# Designing a nanobody against a nucleotidyltransferase

The target is a nucleotidyltransferase, or possibly one domain of it: MKEDSVYLNHILDSIKNVFSDTKNFTLEKFLGNRQVKDAVTRNVEIIGEAVKRLSKETQQDYSDVPWQKIARTRDMLIHHYFDVDDQQLWKIVEDDLPKLKVSIEKILNKNI

The starting binder is a nanobody (VHH): EVQLVESGGGLVQAGGSLRLSCVASGIDISNARLAWYRQPPGNERDWVATISPSKTGYADSVKGRFTVSRDNAKNTLYLQMNSLEPEDTATYYCWDVGGDIWGQGTLVTVSS

In silico complex, binder last:
């Protein structure tokens, strides 16, 4: 409960970093920029780790968020860093992280 | 200063159409990642559509009925909404994802 706000803010900060690093990027520009890819990968790892530390109560109260999928992505990055598909990472940036940001902000505004 | 201002909402019969506008100032939207979200009464904000330099994306519930577009000369984001259903009733927000700026919203009410 009290620790959840720490982890929720870590998730939010990491999402904001990804958005700043990829601002005005196309997929083509992302694929050609190793430094930005590495920065995005690091932030997604932080997000997944913070999700794994959230209380089960919070995860159950907001079960429409795919908490397990997010945490699994972090596990993939740690154990199989060679197999991270750049196009899949870009899909996370474009599709998943904006939705997650809105969800995290809602949780922070309601409960913490 | 950056501002996003939505307009074009109103009361419409089921099966009807509306076109929402989001006029941006203080930023150039040509290469921005922009999104439409909606908040049904008493509910959370839900993703509707995203437009980036490389692609568009839609929530399953609006795919085929809604079209997101932009007019760079007018610095304006649009959402064309066709075949409206009562479940589309919500306040619609535009969001500059990279800059993290939200508009104030425009209300759409779809009556049966």
């Amino acid at each position: 409960m009290k620790e959840d706000s720490v982890y929720l803010n870590h998730i939010l900060d990491s999402i904001k970093n990804v958005f700043s690093d990829t601002k005005n990027f196309t997929l083509e520009k992302f694929l050609g920029n190793r430094q930005v890819k590495d920065a995005v990968t690091r932030n997604v790892e932080i997000i997944g780790e913070a999700v794994k530390r959230l209380s089960k109560e919070t995860q159950q109260d907001y079960s429409d968020v795919p908490w397990q999928k997010i945490a699994r992505t972090r596990d993939m990055l740690i154990h199989h860093y060679f197999d991270v598909d750049d196009q899949q990472l870009w899909k996370i940036v474009e599709d998943d992280l904006p939705k997650l940001k809105v969800s995290i902000e809602k949780i922070l505004n309601k409960n913490i | 200063e950056v501002q996003l201002v939505e307009s074009g909402g109103g009361l419409v019969q089921a099966g009807g159409s509306l076109r929402l506008s989001c006029v941006a100032s203080g930023i150039d939207i040509s290469n921005a990642r922009l999104a439409w979200y909606r908040q049904p009464p008493g509910n959370e904000r839900d993703w509707v559509a995203t437009i980036s330099p490389s692609k568009t994306g839609y929530a399953d519930s609006v795919k085929g009925r809604f079209t997101v577009s932009r007019d760079n000369a007018k610095n304006t984001l649009y959402l064309q909404m066709n075949s409206l259903e009562p479940e589309d009733t919500a306040t619609y927000y535009c969001w500059d994802v990279g800059g993290d700026i939200w508009g104030q919203g425009t209300l759409v009410t779809v009556s049966s």

The site is largely helical. Target residues F19, W90, V93, P98 and V102 offer nonpolar surface, alongside acidic E94 and D95, several lysines and a loop from K23 to T26. The nanobody meets it with its framework and its binding loops, CDR1 to CDR3.

All structures and binding effects here are predicted by computation, not measured at the bench. Numbering is sequential along each chain rather than by an antibody scheme. Each step is compared with the parent, the best design so far.

## Step 1: G99R

Binder G99, in CDR3, grazes target K23. What does arginine do here?

Predicted affinity decreases, and the parent stays. The variant has no reliable pose, but lost glycine flexibility or repulsion from K23 could contribute.

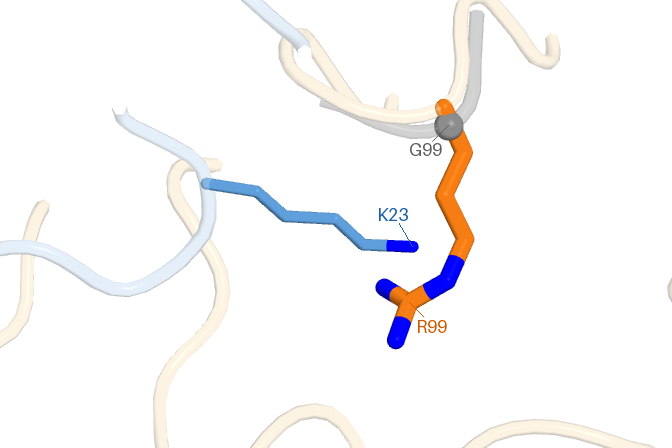
G99R is overlaid on the parent's pose near target K23, with the old side chain gray, the new one orange and target residues blue. Here and below, any dashes link polar atoms that lie close in one sampled model; the text follows the consensus of the predictions, so the two can differ.

## Step 2: S54T and G99L

Binder S54, in CDR2, lightly touches target W90 and E94, as G99 does K23. How do threonine and leucine fare together?

The variant is a poorer predicted binder and is dropped. Its placement is uncertain, and neither mutation can be blamed alone.

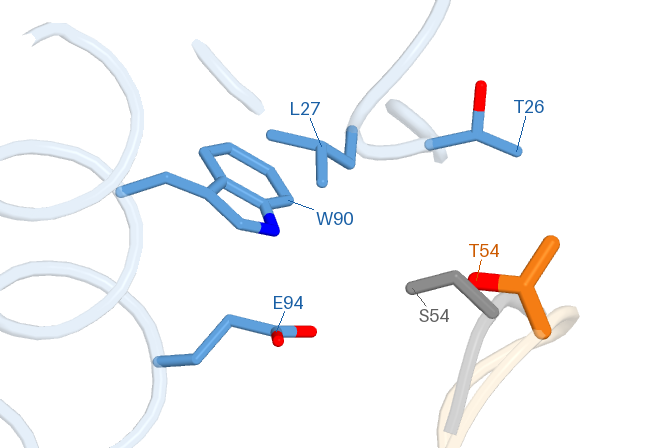
S54T is overlaid on the parent's pose near target T26, L27, W90 and E94.

## Step 3: A32N and K55R

In the binder, CDR1's A32 brushes target N24, while CDR2's K55 forms salt bridges with E94 and D95. What changes with asparagine and arginine?

The pair is predicted to be tolerated, with about the same affinity, so the parent stays. N32 still only brushes N24. R55 rests against E94 and bridges to D95, probably doing much the same job as lysine.

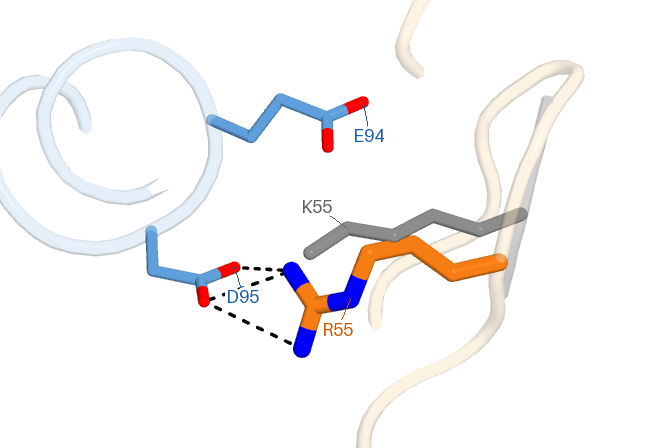
K55R is shown with target E94 and D95.

## Step 4: G98L

Binder G98, in CDR3, makes marginal contact with target F19 and K23. What happens with leucine?

Predicted affinity is far lower, and the mutation is discarded. There is no dependable pose, so contacts do not explain the loss.

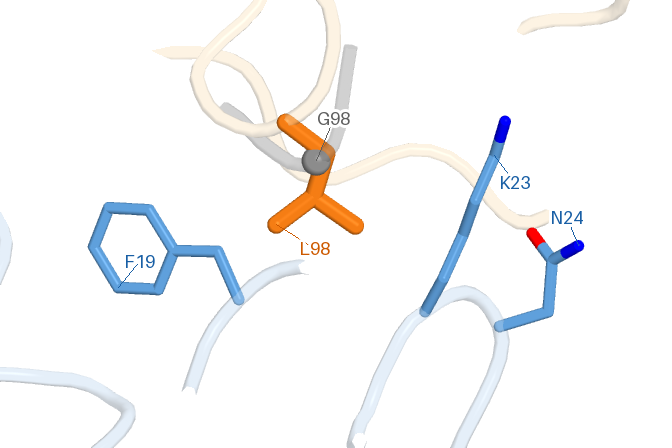
G98L is shown with target F19, K23 and N24.

## Step 5: R33L and S54V

Binder R33, in CDR1, skims target F19, T22, W90, V93 and E94, and S54 lies near W90 and E94. What if both become aliphatic?

This is predicted to be very damaging, and the parent stays. The complex cannot be modelled with confidence. Leucine may lack arginine's reach and valine lacks serine's hydroxyl, but their effects are not separated.

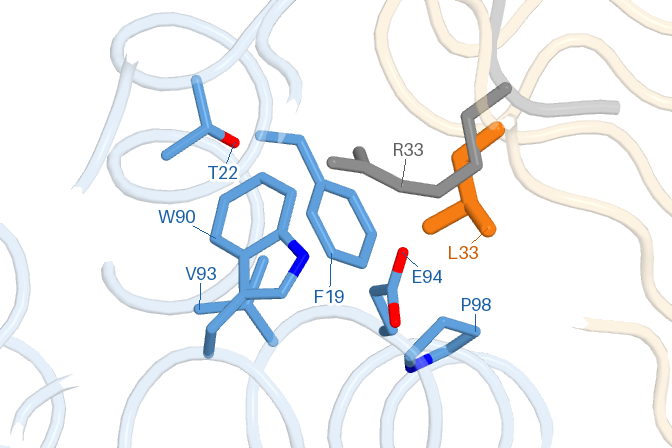
R33L is shown with target F19, T22, W90, V93, E94 and P98.

## Step 6: G99S

What follows when binder G99, at the edge of target K23, becomes a small, neutral serine?

The mutation is expected to reduce affinity and is not kept. No clear pose emerges. Since serine and arginine both lose ground, the loop may need a backbone shape that glycine adopts most easily.

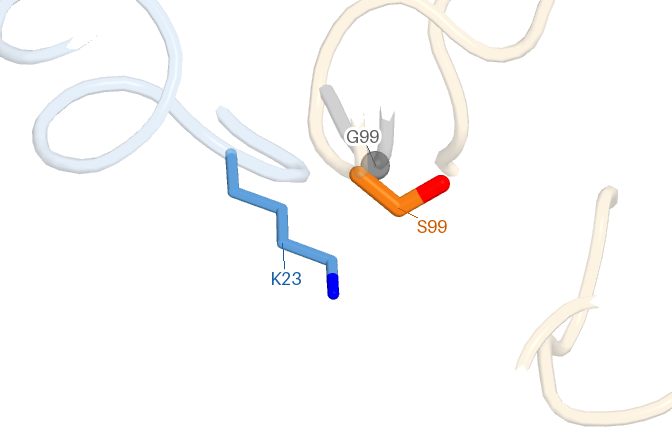
G99S is shown beside target K23.

## Step 7: R33V, S54N and G99E

Binder R33 and S54 sit loosely against the target around W90 and E94, and G99 against K23. How does this triple mutation compare?

It is a much poorer predicted binder, with no settled pose, and is dropped. Shortening residue 33 and losing G99 may both matter, though no mutation is isolated.

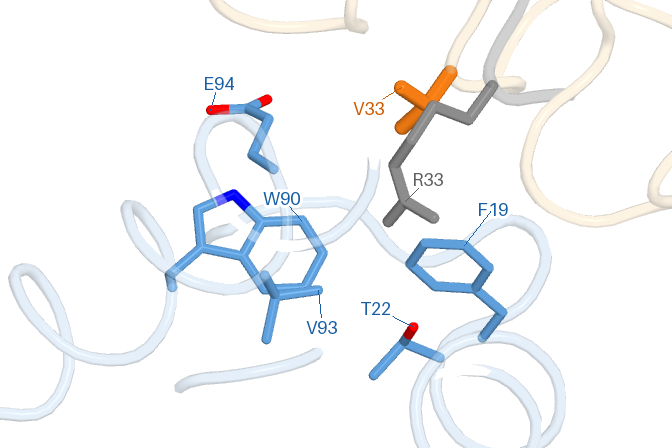
R33V is shown with target F19, T22, W90, V93 and E94.

## Step 8: K55Y

Binder K55 lies against target E94 and pairs its charge with E94 and D95. What does a neutral aromatic residue do instead?

Predicted affinity increases greatly, and this variant becomes the parent. Y55 packs against both acidic residues and hydrogen-bonds to D95. Elsewhere, binder R33 gains a salt bridge to E94, and binder S54 a hydrogen bond to the backbone of target L27. A broad ring may be worth more here than lysine's salt bridges, which must compete with water.

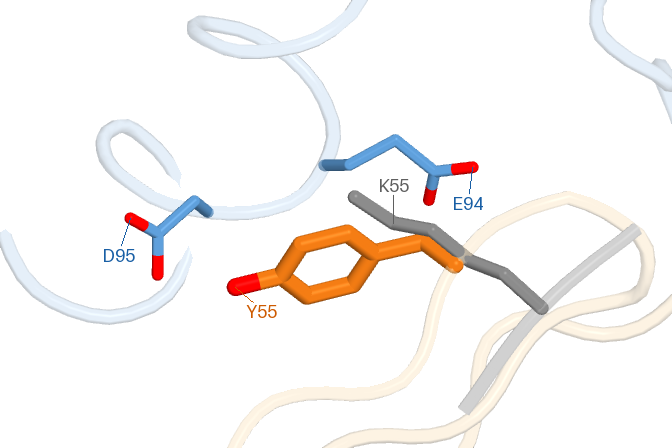
K55Y is shown with target E94 and D95.

## Step 9: R33W and S52T

Binder R33 now packs against target E94 and forms a salt bridge with it, while CDR2's S52 hydrogen-bonds to the same glutamate. How do tryptophan and threonine compare?

Predicted affinity is higher, and both are carried forward. W33 lies across target F19, W90, V93 and E94, and T52 keeps the hydrogen bond while adding packing against E94. Binder S54 switches its hydrogen bond from L27 to E94, binder R45 gains a backbone hydrogen bond with target K106, and binder N31 leaves target N24. The indole plausibly fills a hydrophobic patch, although T52 may share the credit.

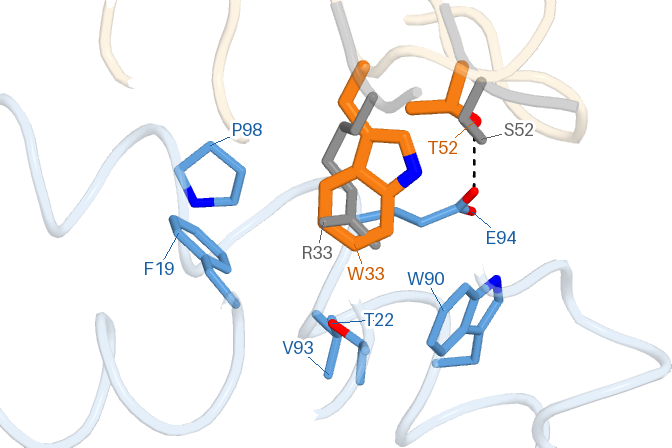
R33W and S52T are shown with target F19, T22, W90, V93, E94 and P98.

## Step 10: W33V

Binder W33 covers target F19, W90, V93 and E94. What is the effect of valine?

Predicted affinity decreases sharply, so W33 stays. The variant cannot be placed reliably. Hydrophobicity alone seems insufficient, as valine is probably too small to span the patch.

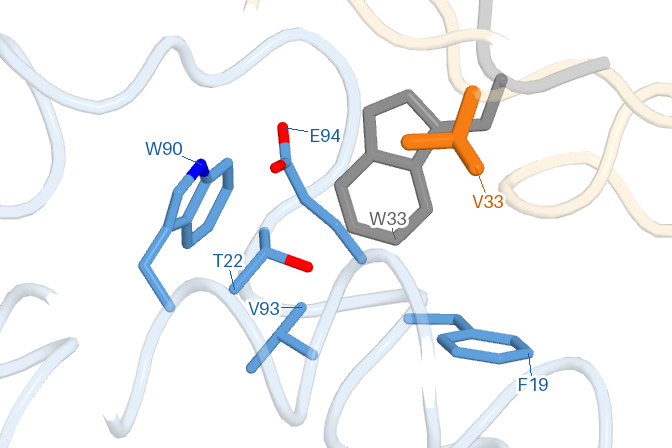
W33V is shown with target F19, T22, W90, V93 and E94.

## Step 11: V97M

Binder V97, in CDR3, nestles against target F19 and P98. How does the longer methionine fare?

It gives a poorer predicted binder and is set aside. M97 keeps P98 but loses F19. Binder W33 also loses F19, and the R45 bond to target K106 disappears. A compact, branched side chain may seat this region better than a flexible one.

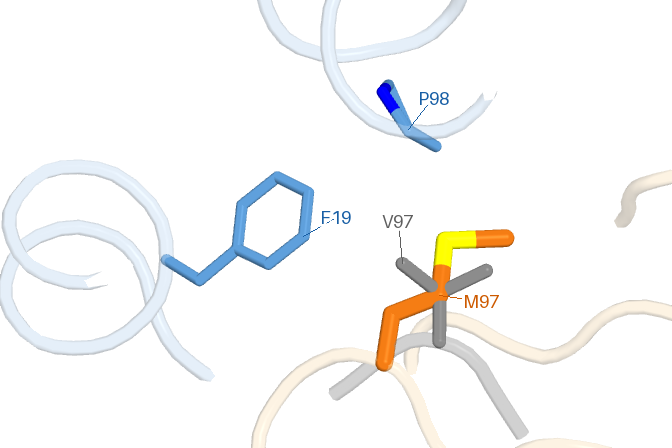
V97M is shown with target F19 and P98.

## Step 12: T52N, S54T and Y55K

Binder T52 and S54 hydrogen-bond to target E94, while Y55 packs against and bonds to D95. What comes of changing all three?

The combination is expected to reduce affinity greatly, and the parent stays. No trustworthy pose results. Reversing step 8 is a likely contributor, and the other mutations may disturb bonding to E94.

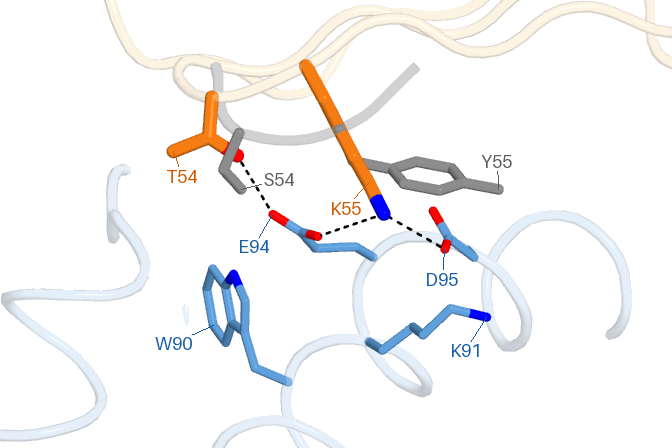
Y55K and S54T are shown with target W90, K91, E94 and D95.

## Step 13: W95F

Binder W95, in CDR3, rests on target P98, K101 and V102. What does a smaller aromatic ring do?

Predicted affinity is lower, so tryptophan is retained. F95 holds only V102, suggesting that the larger indole is needed to reach along the helix.

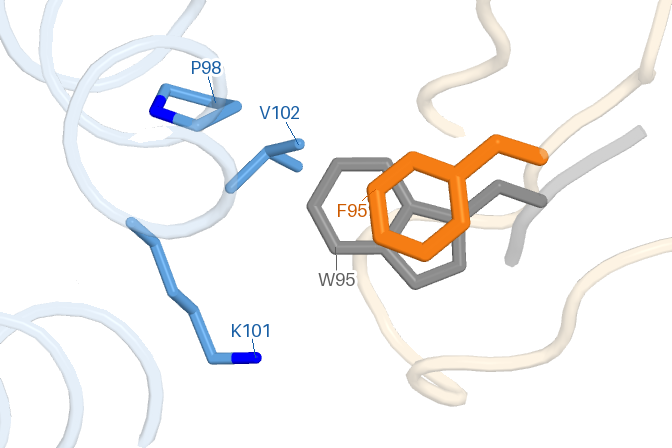
W95F is shown with target P98, K101 and V102.

## Step 14: T52E

Binder T52 packs against target E94 and hydrogen-bonds to it. What if it becomes glutamate?

The mutation is predicted to be highly damaging and is dropped. The pose is unresolved, but swapping a hydroxyl donor for a negative charge near target E94 and D95 probably causes repulsion.

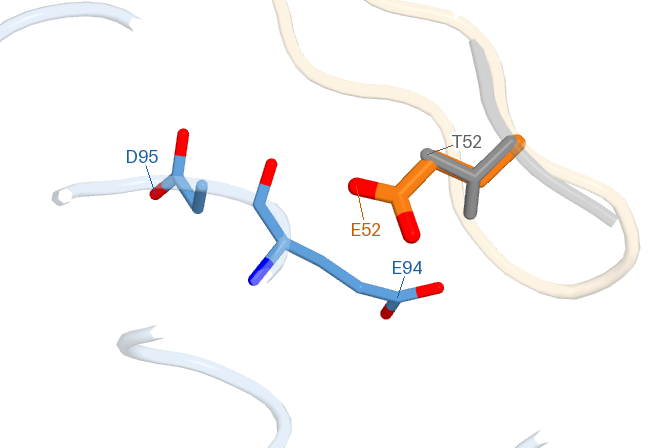
T52E is overlaid on the parent's pose near target E94 and D95.

## Step 15: W95S

How does serine perform in place of binder W95, which contacts target P98, K101 and V102?

The result is a far poorer predicted binder, and W95 stays. No convincing pose is found. The decline from tryptophan to phenylalanine to serine suggests that broad nonpolar surface matters here.

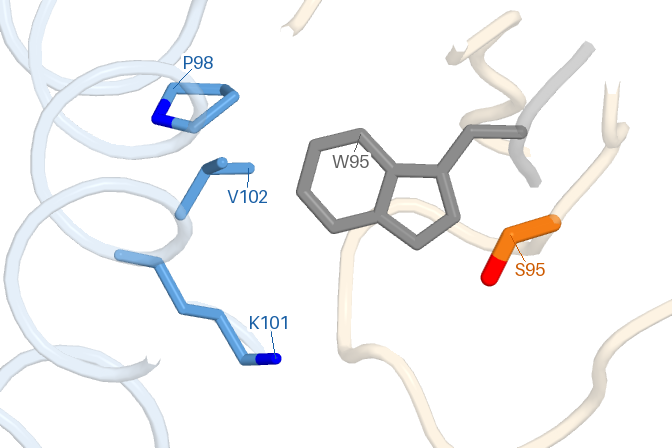
W95S is shown with target P98, K101 and V102.

## Step 16: Y55F, V97I and G98R

Binder Y55 packs against and hydrogen-bonds to target D95, V97 touches F19 and P98, and G98 has no lasting contact. What do these mutations do together?

They are expected to enhance affinity, and the variant becomes the parent. F55 gives up the hydrogen bond but packs against target K91, E94 and D95, and I97 keeps valine's partners. R98 lies along target F19, T22 and K23 and hydrogen-bonds to the backbone of T22 and F25. Leucine's side chain cannot make such bonds, which may explain the contrast with step 4, but no single mutation can be credited.

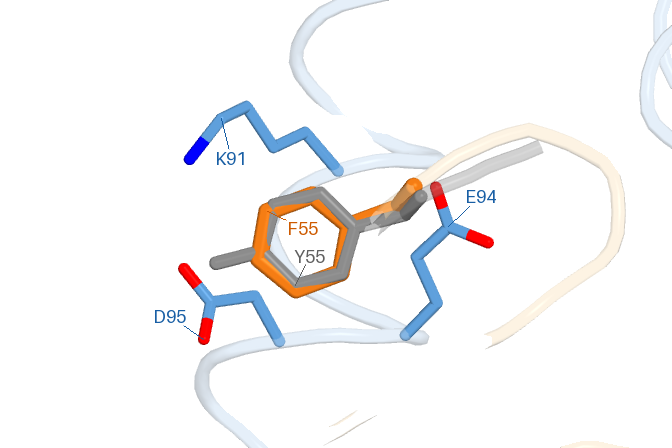
Y55F is shown with target K91, E94 and D95.

## Step 17: W33T and F55K

Binder W33 spans target F19, W90, V93 and E94, and F55 meets K91, E94 and D95. What happens with threonine and lysine?

Predicted affinity is much lower, and the parent stays. The binding geometry is uncertain. Losing both aromatic surfaces is the likely cause, consistent with steps 8 and 10.

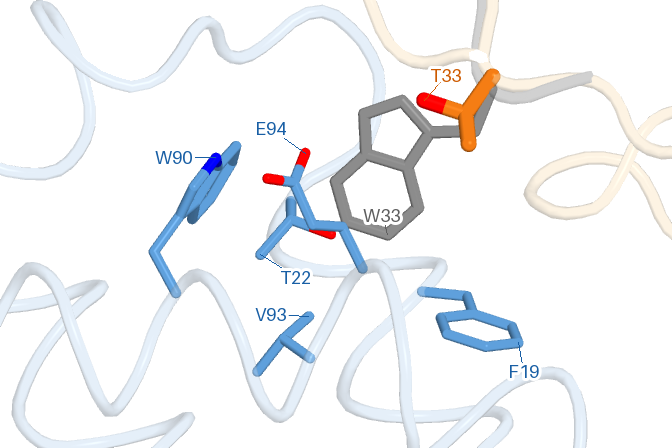
W33T is overlaid on the parent's pose near target F19, T22, W90, V93 and E94.

## What this target wants from a binder

The best design comes from step 16. With R33W, S52T, K55F, V97I and G98R, it is a far better predicted binder than the start, and its interface is modelled with confidence.

Its sequence is: EVQLVESGGGLVQAGGSLRLSCVASGIDISNAWLAWYRQPPGNERDWVATITPSFTGYADSVKGRFTVSRDNAKNTLYLQMNSLEPEDTATYYCWDIRGDIWGQGTLVTVSS

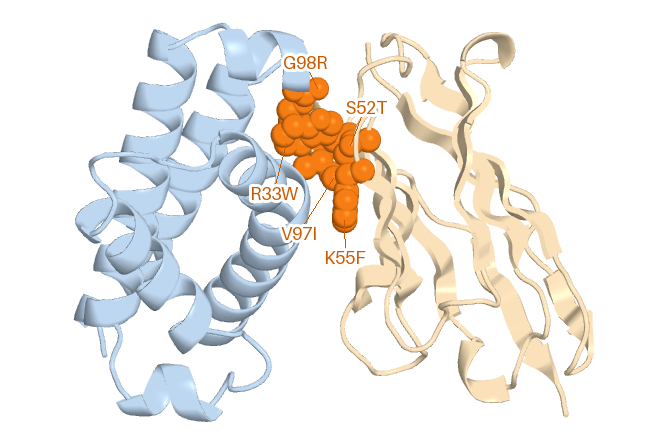
The final complex shows the target in pale blue and the binder in pale orange, with side chains that differ from the start as orange spheres.

The predictions favor aromatic residues at three binder positions: tryptophan at 33 over target F19, W90 and V93, tryptophan at 95 over P98, K101 and V102, and tyrosine or phenylalanine at 55 against E94 and D95. Although that last pair is acidic, a ring does better there than a positive charge.

They also favor small hydroxyl residues at binder 52 and 54 to hydrogen-bond with target E94, branched valine or isoleucine at 97, and glycine at 99. Arginine at 98 reaches the target's backbone, though its benefit is seen only in combination. Binder Y37, E44, R45, W47, D100 and W102 add contacts along target K99 to K110, but their importance is untested.

The predicted liabilities to avoid are small side chains at binder 33 or 95, glutamate at 52, a return to lysine at 55, methionine at 97, leucine at 98 and replacement of G99.